User: The target is a DUF4387 domain-containing protein from Bacillota, possibly just one domain of it: MAETKNIRELVDVIRSKNAGPYEITFDFIFKSFDIYEKVKASKVINERLIAELYDIAIEDVISVINYDQAKAIKATIVRPRSSGAVGETDVYGAQQHAPLLSIEVPWERSKYEED

The starting antibody Fv has these heavy and light chains: VH: EVQLVQSGAEVKKPGASVKVSCKASGYTFTAYSIYWVRQAPGQGLEWIGEIFTRSGRANFNEKFKSRATLTVDTSTSTAYLELSSLRSEDTAVYYCARMVPDGYWGQGTLVTVSS VL: DIQMTQSPSSLSASVGDRVTITCKASQNIKTDLAWFQQKPGKAPKGLIYSADILQSGVPSRFSGSGSGTDFTLTISSLQPEDFATYYCQQYNSDPLTFGQGTKVEIK

A model of the two together, with the target as the first chain:
């Protein structure tokens, strides 16, 4: 009995795109404002988790930014110096965000969250 | 539920090596790093290193870099710490942990180094 | 390396007291700070991450605050099970570093 939900249950889409010659962005676009607010408040999607998922140094995670009006969270990373691994996945886009599909978000009622 | 279960206590002589195991369950093992932390008797907590479970690449506290080896076996969801050239000051409880965003710790493995 | 300095190193308190523990980082760590509780002979237990987010299953009497370099853990009404050592830990930069701990003892 897990007290979590997988990120793909919570988003409409996760997408990636190049944000310049050495940067990749990932957009988490959530299904509703209620879902977005819970995920934002949990701070599960943070710089260190992104670094862990992409096997990069923490300083290579440029930002994790909340966009309230869009129900979105945007993460930006520096491409690894060996661009072949990350660059190889750019061809399909969806493969580039595949590590993010493993994210589990705490999903339970608590005194601070629901009352 | 997230669980980290460690191997049992060890008694070693100076100059020997020890290998501590940490078996994870209740989550996607390759989505999160495993951290290793130790605590000498009556002392505080000291970070040893981190292993990226998807790639097997490790990141170390410089103090331990020459003597510590971190590995994973993803087929068994198990992480390993090996510490070589043991000295009496290496006597400590060794913990594995998943720390991002929320902390889950193994029960600890006492390693005693005595002549 | 980022040094984490806790204050006080120890304190004595009674059940029902409000307890405040501080943690100072040697440089800006934004909100990348966690608090752990450890009882003798036990593994650390996560209380708070991201400076002020209470972990699931942690009693609401625990709260955290702060950003940048100055952080606080507060226990609003100390309970018998809260007598333990408390550690702060930064995860903004490697190496990960811990405060030296604050021992909360029964008065």
């Amino acid at each position: 009995m897990a007290e979590t939900k997988n990120i793909r249950e919570l988003v409409d889409v996760i997408r990636s795109k190049n944000a310049g010659p050495y940067e990749i962005t990932f957009d988490f676009i959530f299904k509703s404002f209620d879902i977005y607010e819970k995920v934002k408040a949990s701070k599960v999607i943070n710089e260190r988790l992104i670094a862990e998922l992409y096997d990069i140094a923490i300083e290579d995670v440029i930002s994790v930014i909340n966009y309230d009006q869009a129900k979105a969270i945007k993460a930006t990373i520096v491409r690894p110096r060996s661009s072949g691994a990350v660059g190889e996945t750019d061809v399909y886009g969806a493969q580039q965000h595949a590590p993010l599909l493993s994210i589990e978000v705490p999903w339970e009622r608590s005194k601070y969250e629901e009352d | 539920e997230v669980q980290l279960v460690q191997s049992g206590a060890e008694v070693k002589k100076p100059g020997a090596s020890v290998k501590v195991s940490c078996k994870a369950s209740g989550y996607t093992f390759t989505a999160y790093s495993i951290y290793w932390v130790r605590q000498a008797p009556g002392q505080g907590l000291e970070w040893i290193g981190e292993i990226f479970t998807r790639s097997g690449r490790a990141n170390f506290n410089e103090k331990f870099k020459s003597r510590a080896t971190l590995t994973v076996d993803t087929s068994t969801s198990t992480a390993y710490l090996e510490l070589s050239s043991l000295r009496s000051e290496d006597t400590a409880v060794y913990y594995c942990a998943r720390m991002v965003p929320d902390g889950y710790w193994g029960q600890g493995t006492l390693v005693t180094v005595s002549s | 390396d980022i040094q984490m300095t806790q204050s006080p190193s120890s304190l004595s308190a009674s059940v029902g007291d409000r307890v405040t523990i501080t943690c100072k980082a040697s440089q800006n760590i934004k909100t990348d700070l966690a608090w752990f509780q450890q009882k003798p002979g036990k593994a650390p237990k996560g209380l708070i991450y991201s400076a002020d987010i209470l972990q699931s299953g942690v009693p609401s009497r625990f709260s955290g605050s702060g950003s940048g370099t100055d952080f606080t853990l507060t226990i609003s009404s100390l309970q018998p099970e809260d007598f333990a050592t408390y550690y702060c830990q930064q995860y903004n930069s490697d190496p990960l570093t811990f405060g030296q701990g604050t021992k909360v003892e029964i008065k």

Where does it sit?

Reply: The site centres on the target's helical residues Glu47, Arg48, Leu49 and Glu52, with nearby Ser42, Lys43, Val44 and Asp55. Numbering is sequential along each chain, not by an antibody scheme. Every structure and outcome here is computed, and none is measured.

User: Is light Ser50 to Ile predicted to give a stronger binder than the starting design?

Reply: No, weaker. This CDR-L2 serine rests against the target's Lys43. With isoleucine the model finds no reliable pose, so a poor fit for the larger side chain is only an inference. The starting design remains the incumbent, our best so far.

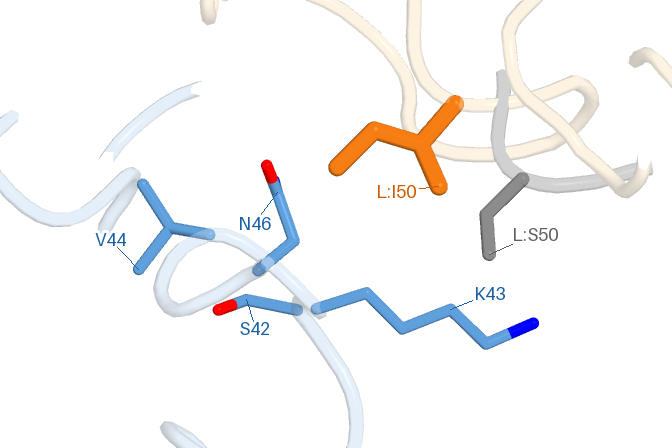
Light Ser50 to Ile near target Lys43 and Val44, with the old side chain gray, the new one orange and target residues blue. These views use one predicted model apiece and draw its polar contacts as dashes; some don't hold up in repeat predictions, and the text doesn't count them.

User: Should light Lys30 to His bind worse than the incumbent?

Reply: Yes, it is expected to. The CDR-L1 lysine forms a salt bridge with the target's Glu47. Histidine is shorter and mostly neutral, so it probably cannot replace that pairing, though its placement is uncertain.

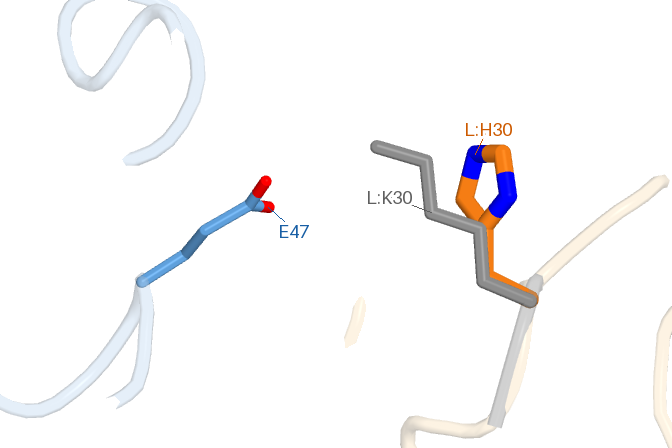
Light Lys30 to His by target Glu47, overlaid on the earlier pose.

User: Are heavy Arg54 to Phe and light Asn92 to Glu, together, bad news for binding?

Reply: Yes, bad news in the prediction. The CDR-H2 arginine only grazes the target's Leu53 and Asp55, as the CDR-L3 asparagine does Arg48 and Ile58. No dependable pose emerges, and neither substitution can be blamed alone.

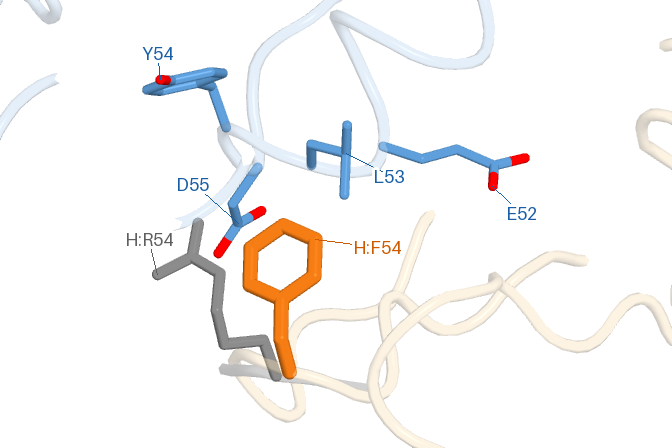
Heavy Arg54 to Phe near target Leu53 and Asp55, overlaid on the earlier pose.

User: Is heavy Pro101 to Val harmful or helpful?

Reply: Very helpful, according to the model, and this becomes the incumbent. Both residues pack from CDR-H3 against the target's Val44, while heavy Arg57 stops packing on Asp55. Those contacts don't explain so large a gain. Valine may fit the hydrophobic spot better, or free the backbone from proline's constraint.

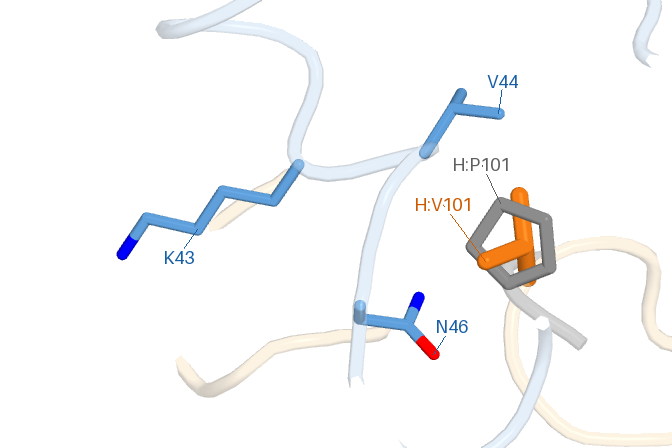
Heavy Pro101 to Val beside target Val44.

User: What is the impact of light Tyr91 to Asp?

Reply: Predicted binding strength falls sharply. The CDR-L3 tyrosine lies against the target's Arg48 and hydrogen-bonds to it through the backbone. Aspartate could in principle pair with arginine, but this design has no trustworthy pose.

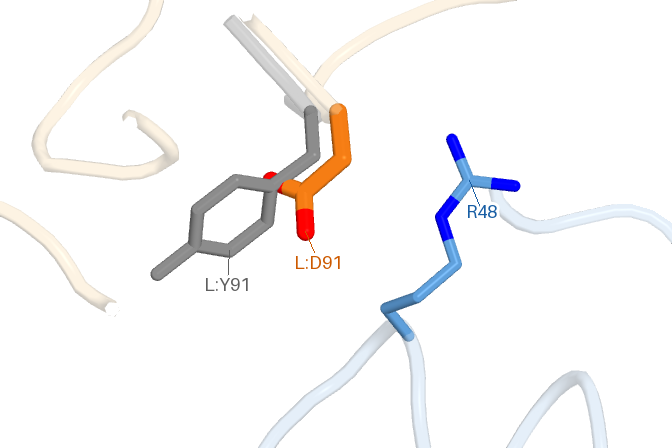
Light Tyr91 to Asp beside target Arg48.

User: Does light Ser50 to Glu bind more tightly than the incumbent?

Reply: No, far less tightly in the model. Serine's neighbour, target Lys43, offers an opposite charge, yet the glutamate design cannot be placed with confidence. As with isoleucine, size may be the problem.

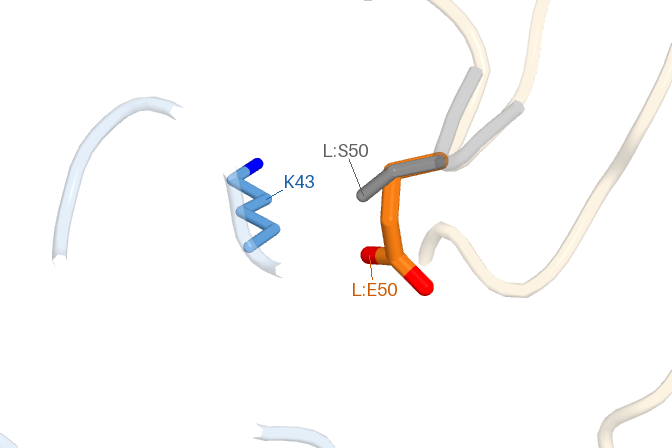
Light Ser50 to Glu by target Lys43, overlaid on the earlier pose.

User: Is light Tyr91 to Lys a stronger binder?

Reply: No, it is predicted to be weaker. The backbone hydrogen bond to the target's Arg48 survives, but the ring's packing goes and a positive charge arrives near arginine. New packing by heavy Arg57 on Asp55, and by heavy Val100 on Leu49 and Glu52, apparently does not compensate.

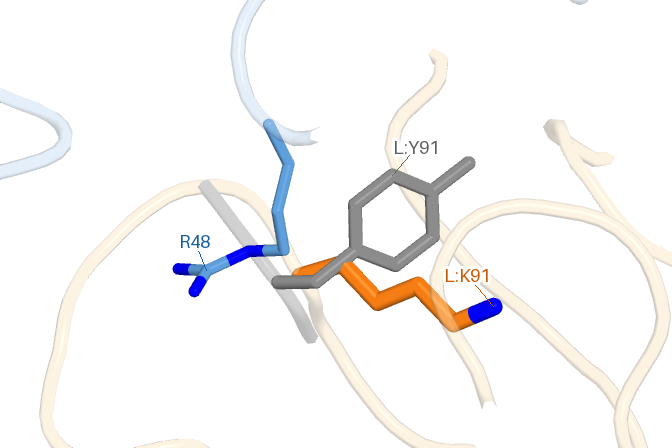
Light Tyr91 to Lys beside target Arg48.

User: Should heavy Tyr35 to Phe bind worse?

Reply: Yes, far worse by prediction. This CDR-H1 tyrosine packs against the target's Glu52 and hydrogen-bonds to it. Phenylalanine lacks only the hydroxyl, yet yields no reliable pose, which suggests that the hydrogen bond is an anchor.

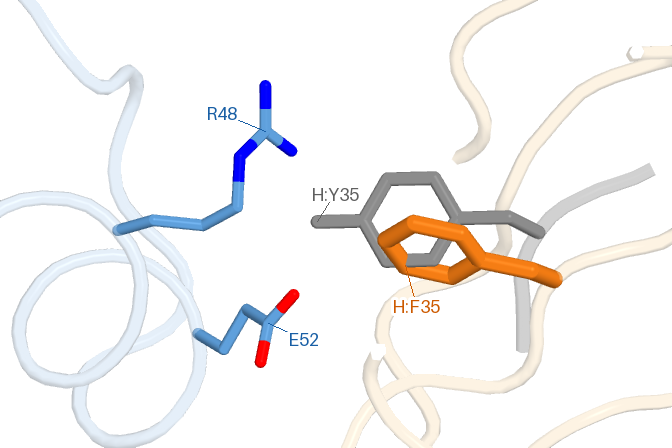
Heavy Tyr35 to Phe near target Arg48 and Glu52.

User: Is heavy Arg54 to Ser bad news?

Reply: Yes, the prediction is much poorer. In the incumbent, the arginine hydrogen-bonds to the backbone of the target's Leu53. Serine is probably too short to do so, and the model settles on no clear pose.

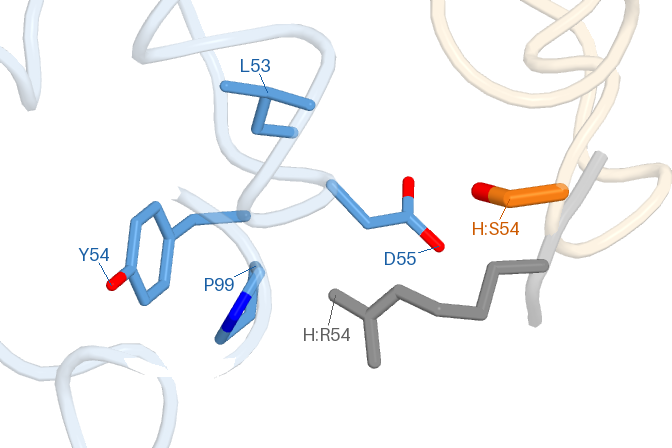
Heavy Arg54 to Ser near target Leu53, Asp55 and Pro99.

User: Are heavy Gly103 to Ala and light Thr31 to Asp, together, harmful or helpful?

Reply: Helpful, the model indicates, and both enter the incumbent. In CDR-L1, threonine only brushes the target's Lys43, whereas aspartate forms a salt bridge with it. Heavy position 103, in CDR-H3, has no stable target contact either way, and light Ile53 loses its packing on Ser42. The salt bridge is a plausible cause, but neither substitution appears alone.

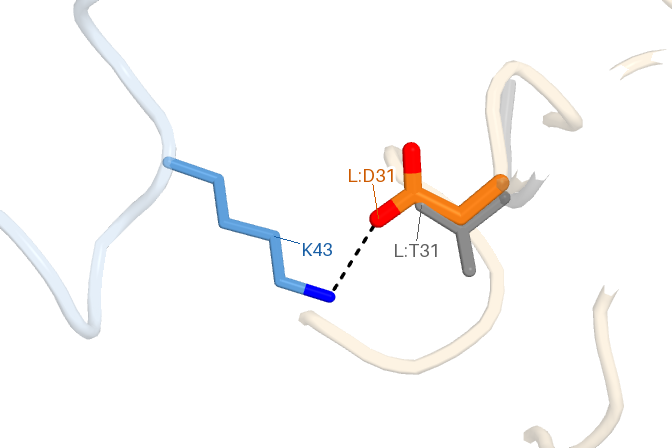
Light Thr31 to Asp beside target Lys43.

User: What does heavy Arg54 to Tyr do?

Reply: Predicted binding strength drops steeply, with no convincing pose. The arginine now lightly touches the target's Leu53, Asp55, Pro99 and Ser102. Since both small and aromatic replacements fare badly, its flexible reach or positive charge may matter more than these faint contacts imply.

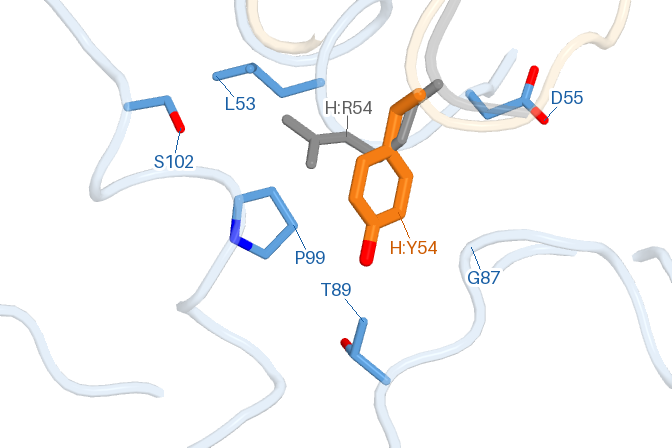
Heavy Arg54 to Tyr near target Leu53, Asp55, Pro99 and Ser102.

User: Does heavy Tyr32 to Asp bind more tightly?

Reply: No, it is expected to bind much less tightly. The CDR-H1 ring lies against the target's Leu49. Aspartate would put a negative charge by that leucine and near Glu52, a likely mismatch, although its pose is unresolved.

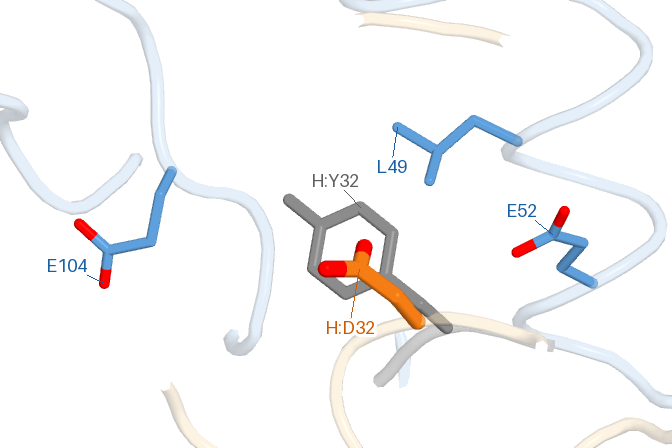
Heavy Tyr32 to Asp near target Leu49, Glu52 and Glu104, overlaid on the earlier pose.

User: Is light Lys30 to Asn a stronger binder?

Reply: No, far weaker in the prediction. The salt bridge to the target's Glu47 disappears, and asparagine makes no lasting contact. Together with histidine, this points to a need for a long, positive side chain.

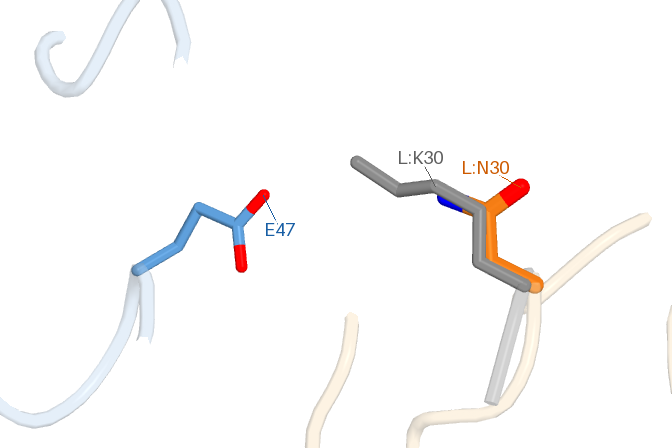
Light Lys30 to Asn near target Glu47.

User: Should light Asp32 to Arg bind worse?

Reply: Yes, it is modelled as worse. This CDR-L1 aspartate sits close to the like-charged target Glu47, and arginine turns that into a salt bridge, so the contacts don't explain the loss. Perhaps arginine crowds the loop or competes with light Lys30.

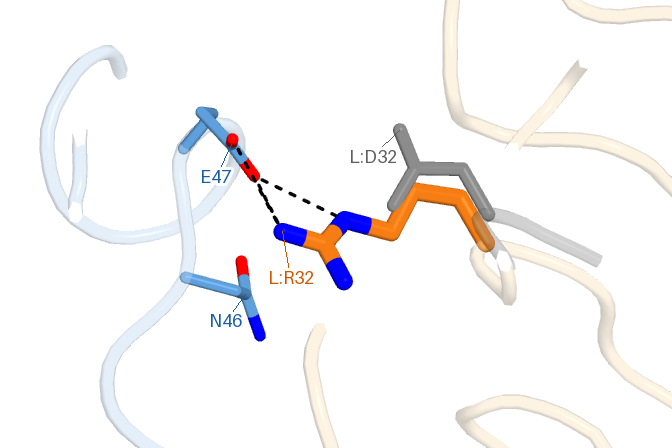
Light Asp32 to Arg near target Asn46 and Glu47.

User: Is heavy Glu50 to Leu bad news?

Reply: Yes, for predicted binding it is. The CDR-H2 glutamate lies near the target's Glu52, another apparent repulsion. With leucine, however, the antibody adopts a different pose, with that residue against the target's Pro21 and Tyr22. Glutamate may help set the orientation, since it pairs with Arg48 in the starting design.

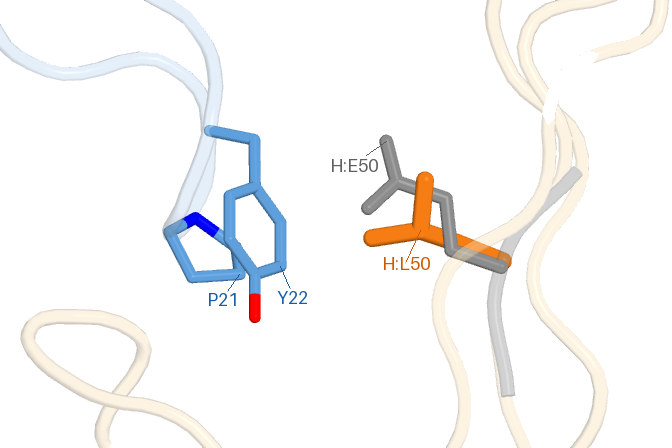
Heavy Glu50 to Leu by target Pro21 and Tyr22, with the old binder overlaid on the new pose.

User: Is heavy Tyr32 to His harmful or helpful?

Reply: Helpful, as modelled, making this the incumbent. Tyrosine's packing on the target's Leu49 gives way to glancing contact with Leu49 and Glu52, and light Tyr91 stops packing on Arg48. These contacts don't account for the gain. Unlike aspartate, histidine keeps a ring and adds no negative charge, which may suit this acidic neighbourhood.

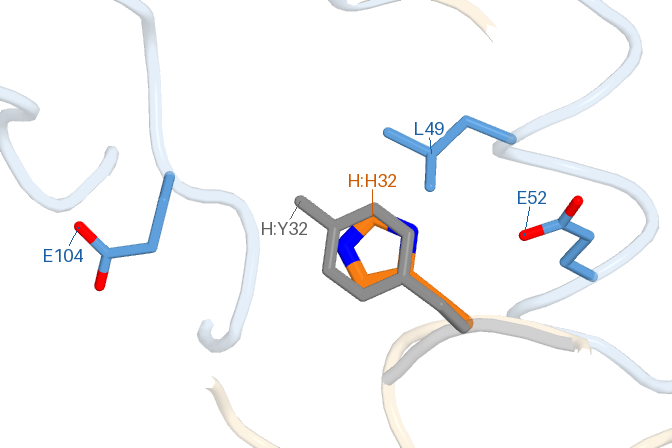
Heavy Tyr32 to His near target Leu49, Glu52 and Glu104.

User: What is the impact of light Ser50 to Glu on this incumbent?

Reply: Predicted binding strength decreases. Serine now just grazes the target's Lys43, while glutamate packs against it without forming a salt bridge. More contact brings no benefit, consistent with a preference for a small residue here.

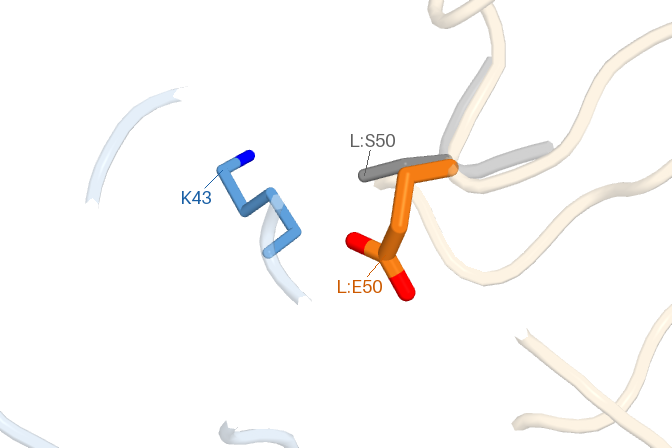
Light Ser50 to Glu beside target Lys43.

User: Does light Tyr91 to Asp bind more tightly in this background?

Reply: No, about as tightly by prediction, so the incumbent stays. The backbone hydrogen bond to the target's Arg48 persists. Heavy Val100 gains packing on Leu49 and Glu52, and light Tyr49 on Lys43, while heavy Val101 loses Pro106. The tyrosine ring no longer packs on Arg48 in the incumbent, which may be why replacing it costs so much less than before.

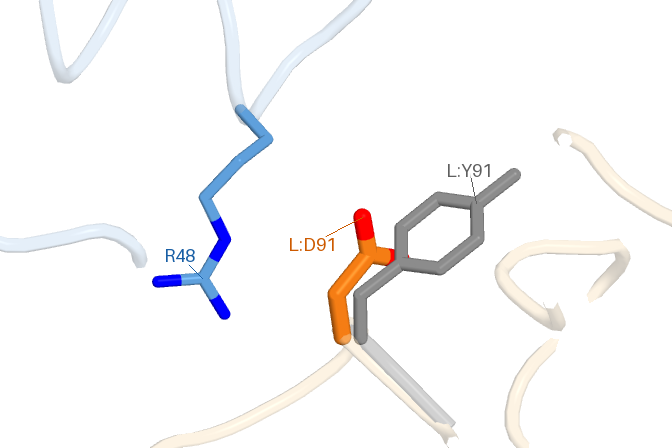
Light Tyr91 to Asp beside target Arg48.

User: Which design is best overall, and what does this target want?

Reply: The best carries heavy Tyr32 to His, Pro101 to Val and Gly103 to Ala, plus light Thr31 to Asp. It is predicted to bind far better than the start, with a confidently modelled interface.

Its sequences are: VH: EVQLVQSGAEVKKPGASVKVSCKASGYTFTAHSIYWVRQAPGQGLEWIGEIFTRSGRANFNEKFKSRATLTVDTSTSTAYLELSSLRSEDTAVYYCARMVVDAYWGQGTLVTVSS VL: DIQMTQSPSSLSASVGDRVTITCKASQNIKDDLAWFQQKPGKAPKGLIYSADILQSGVPSRFSGSGSGTDFTLTISSLQPEDFATYYCQQYNSDPLTFGQGTKVEIK

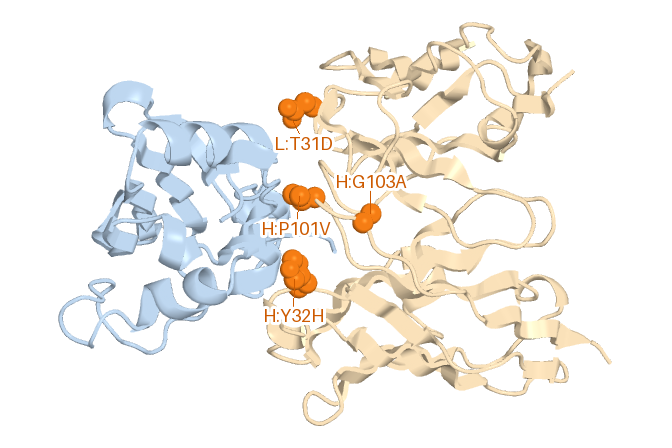
The final complex, with the target pale blue, the binder pale orange and side chains that differ from the start as orange spheres.

The predictions favor hydrophobic packing framed by polar pairings. Heavy Val101 covers the target's Val44 and Pro106, and heavy Val100 lies against Arg48. Target Glu52 wants the hydroxyl of heavy Tyr35, alongside heavy Ser33 and Phe52, while heavy Ser55 hydrogen-bonds to Asp55. On the light chain, Lys30 supplies the positive charge for Glu47, and Asp31 and Asp94 supply negative charges for Lys43 and Arg48, though Asp31's benefit is only seen with heavy Ala103.

They also favor arginine at heavy 54, histidine at heavy 32 and a small residue at light 50. Light 91 bonds through its backbone, and its tolerance for substitution depends on the background. Avoid aspartate at heavy 32, lysine at light 91, and assuming that nearby like charges need fixing: the replacements tried for light Asp32 and heavy Glu50 both weaken predicted binding.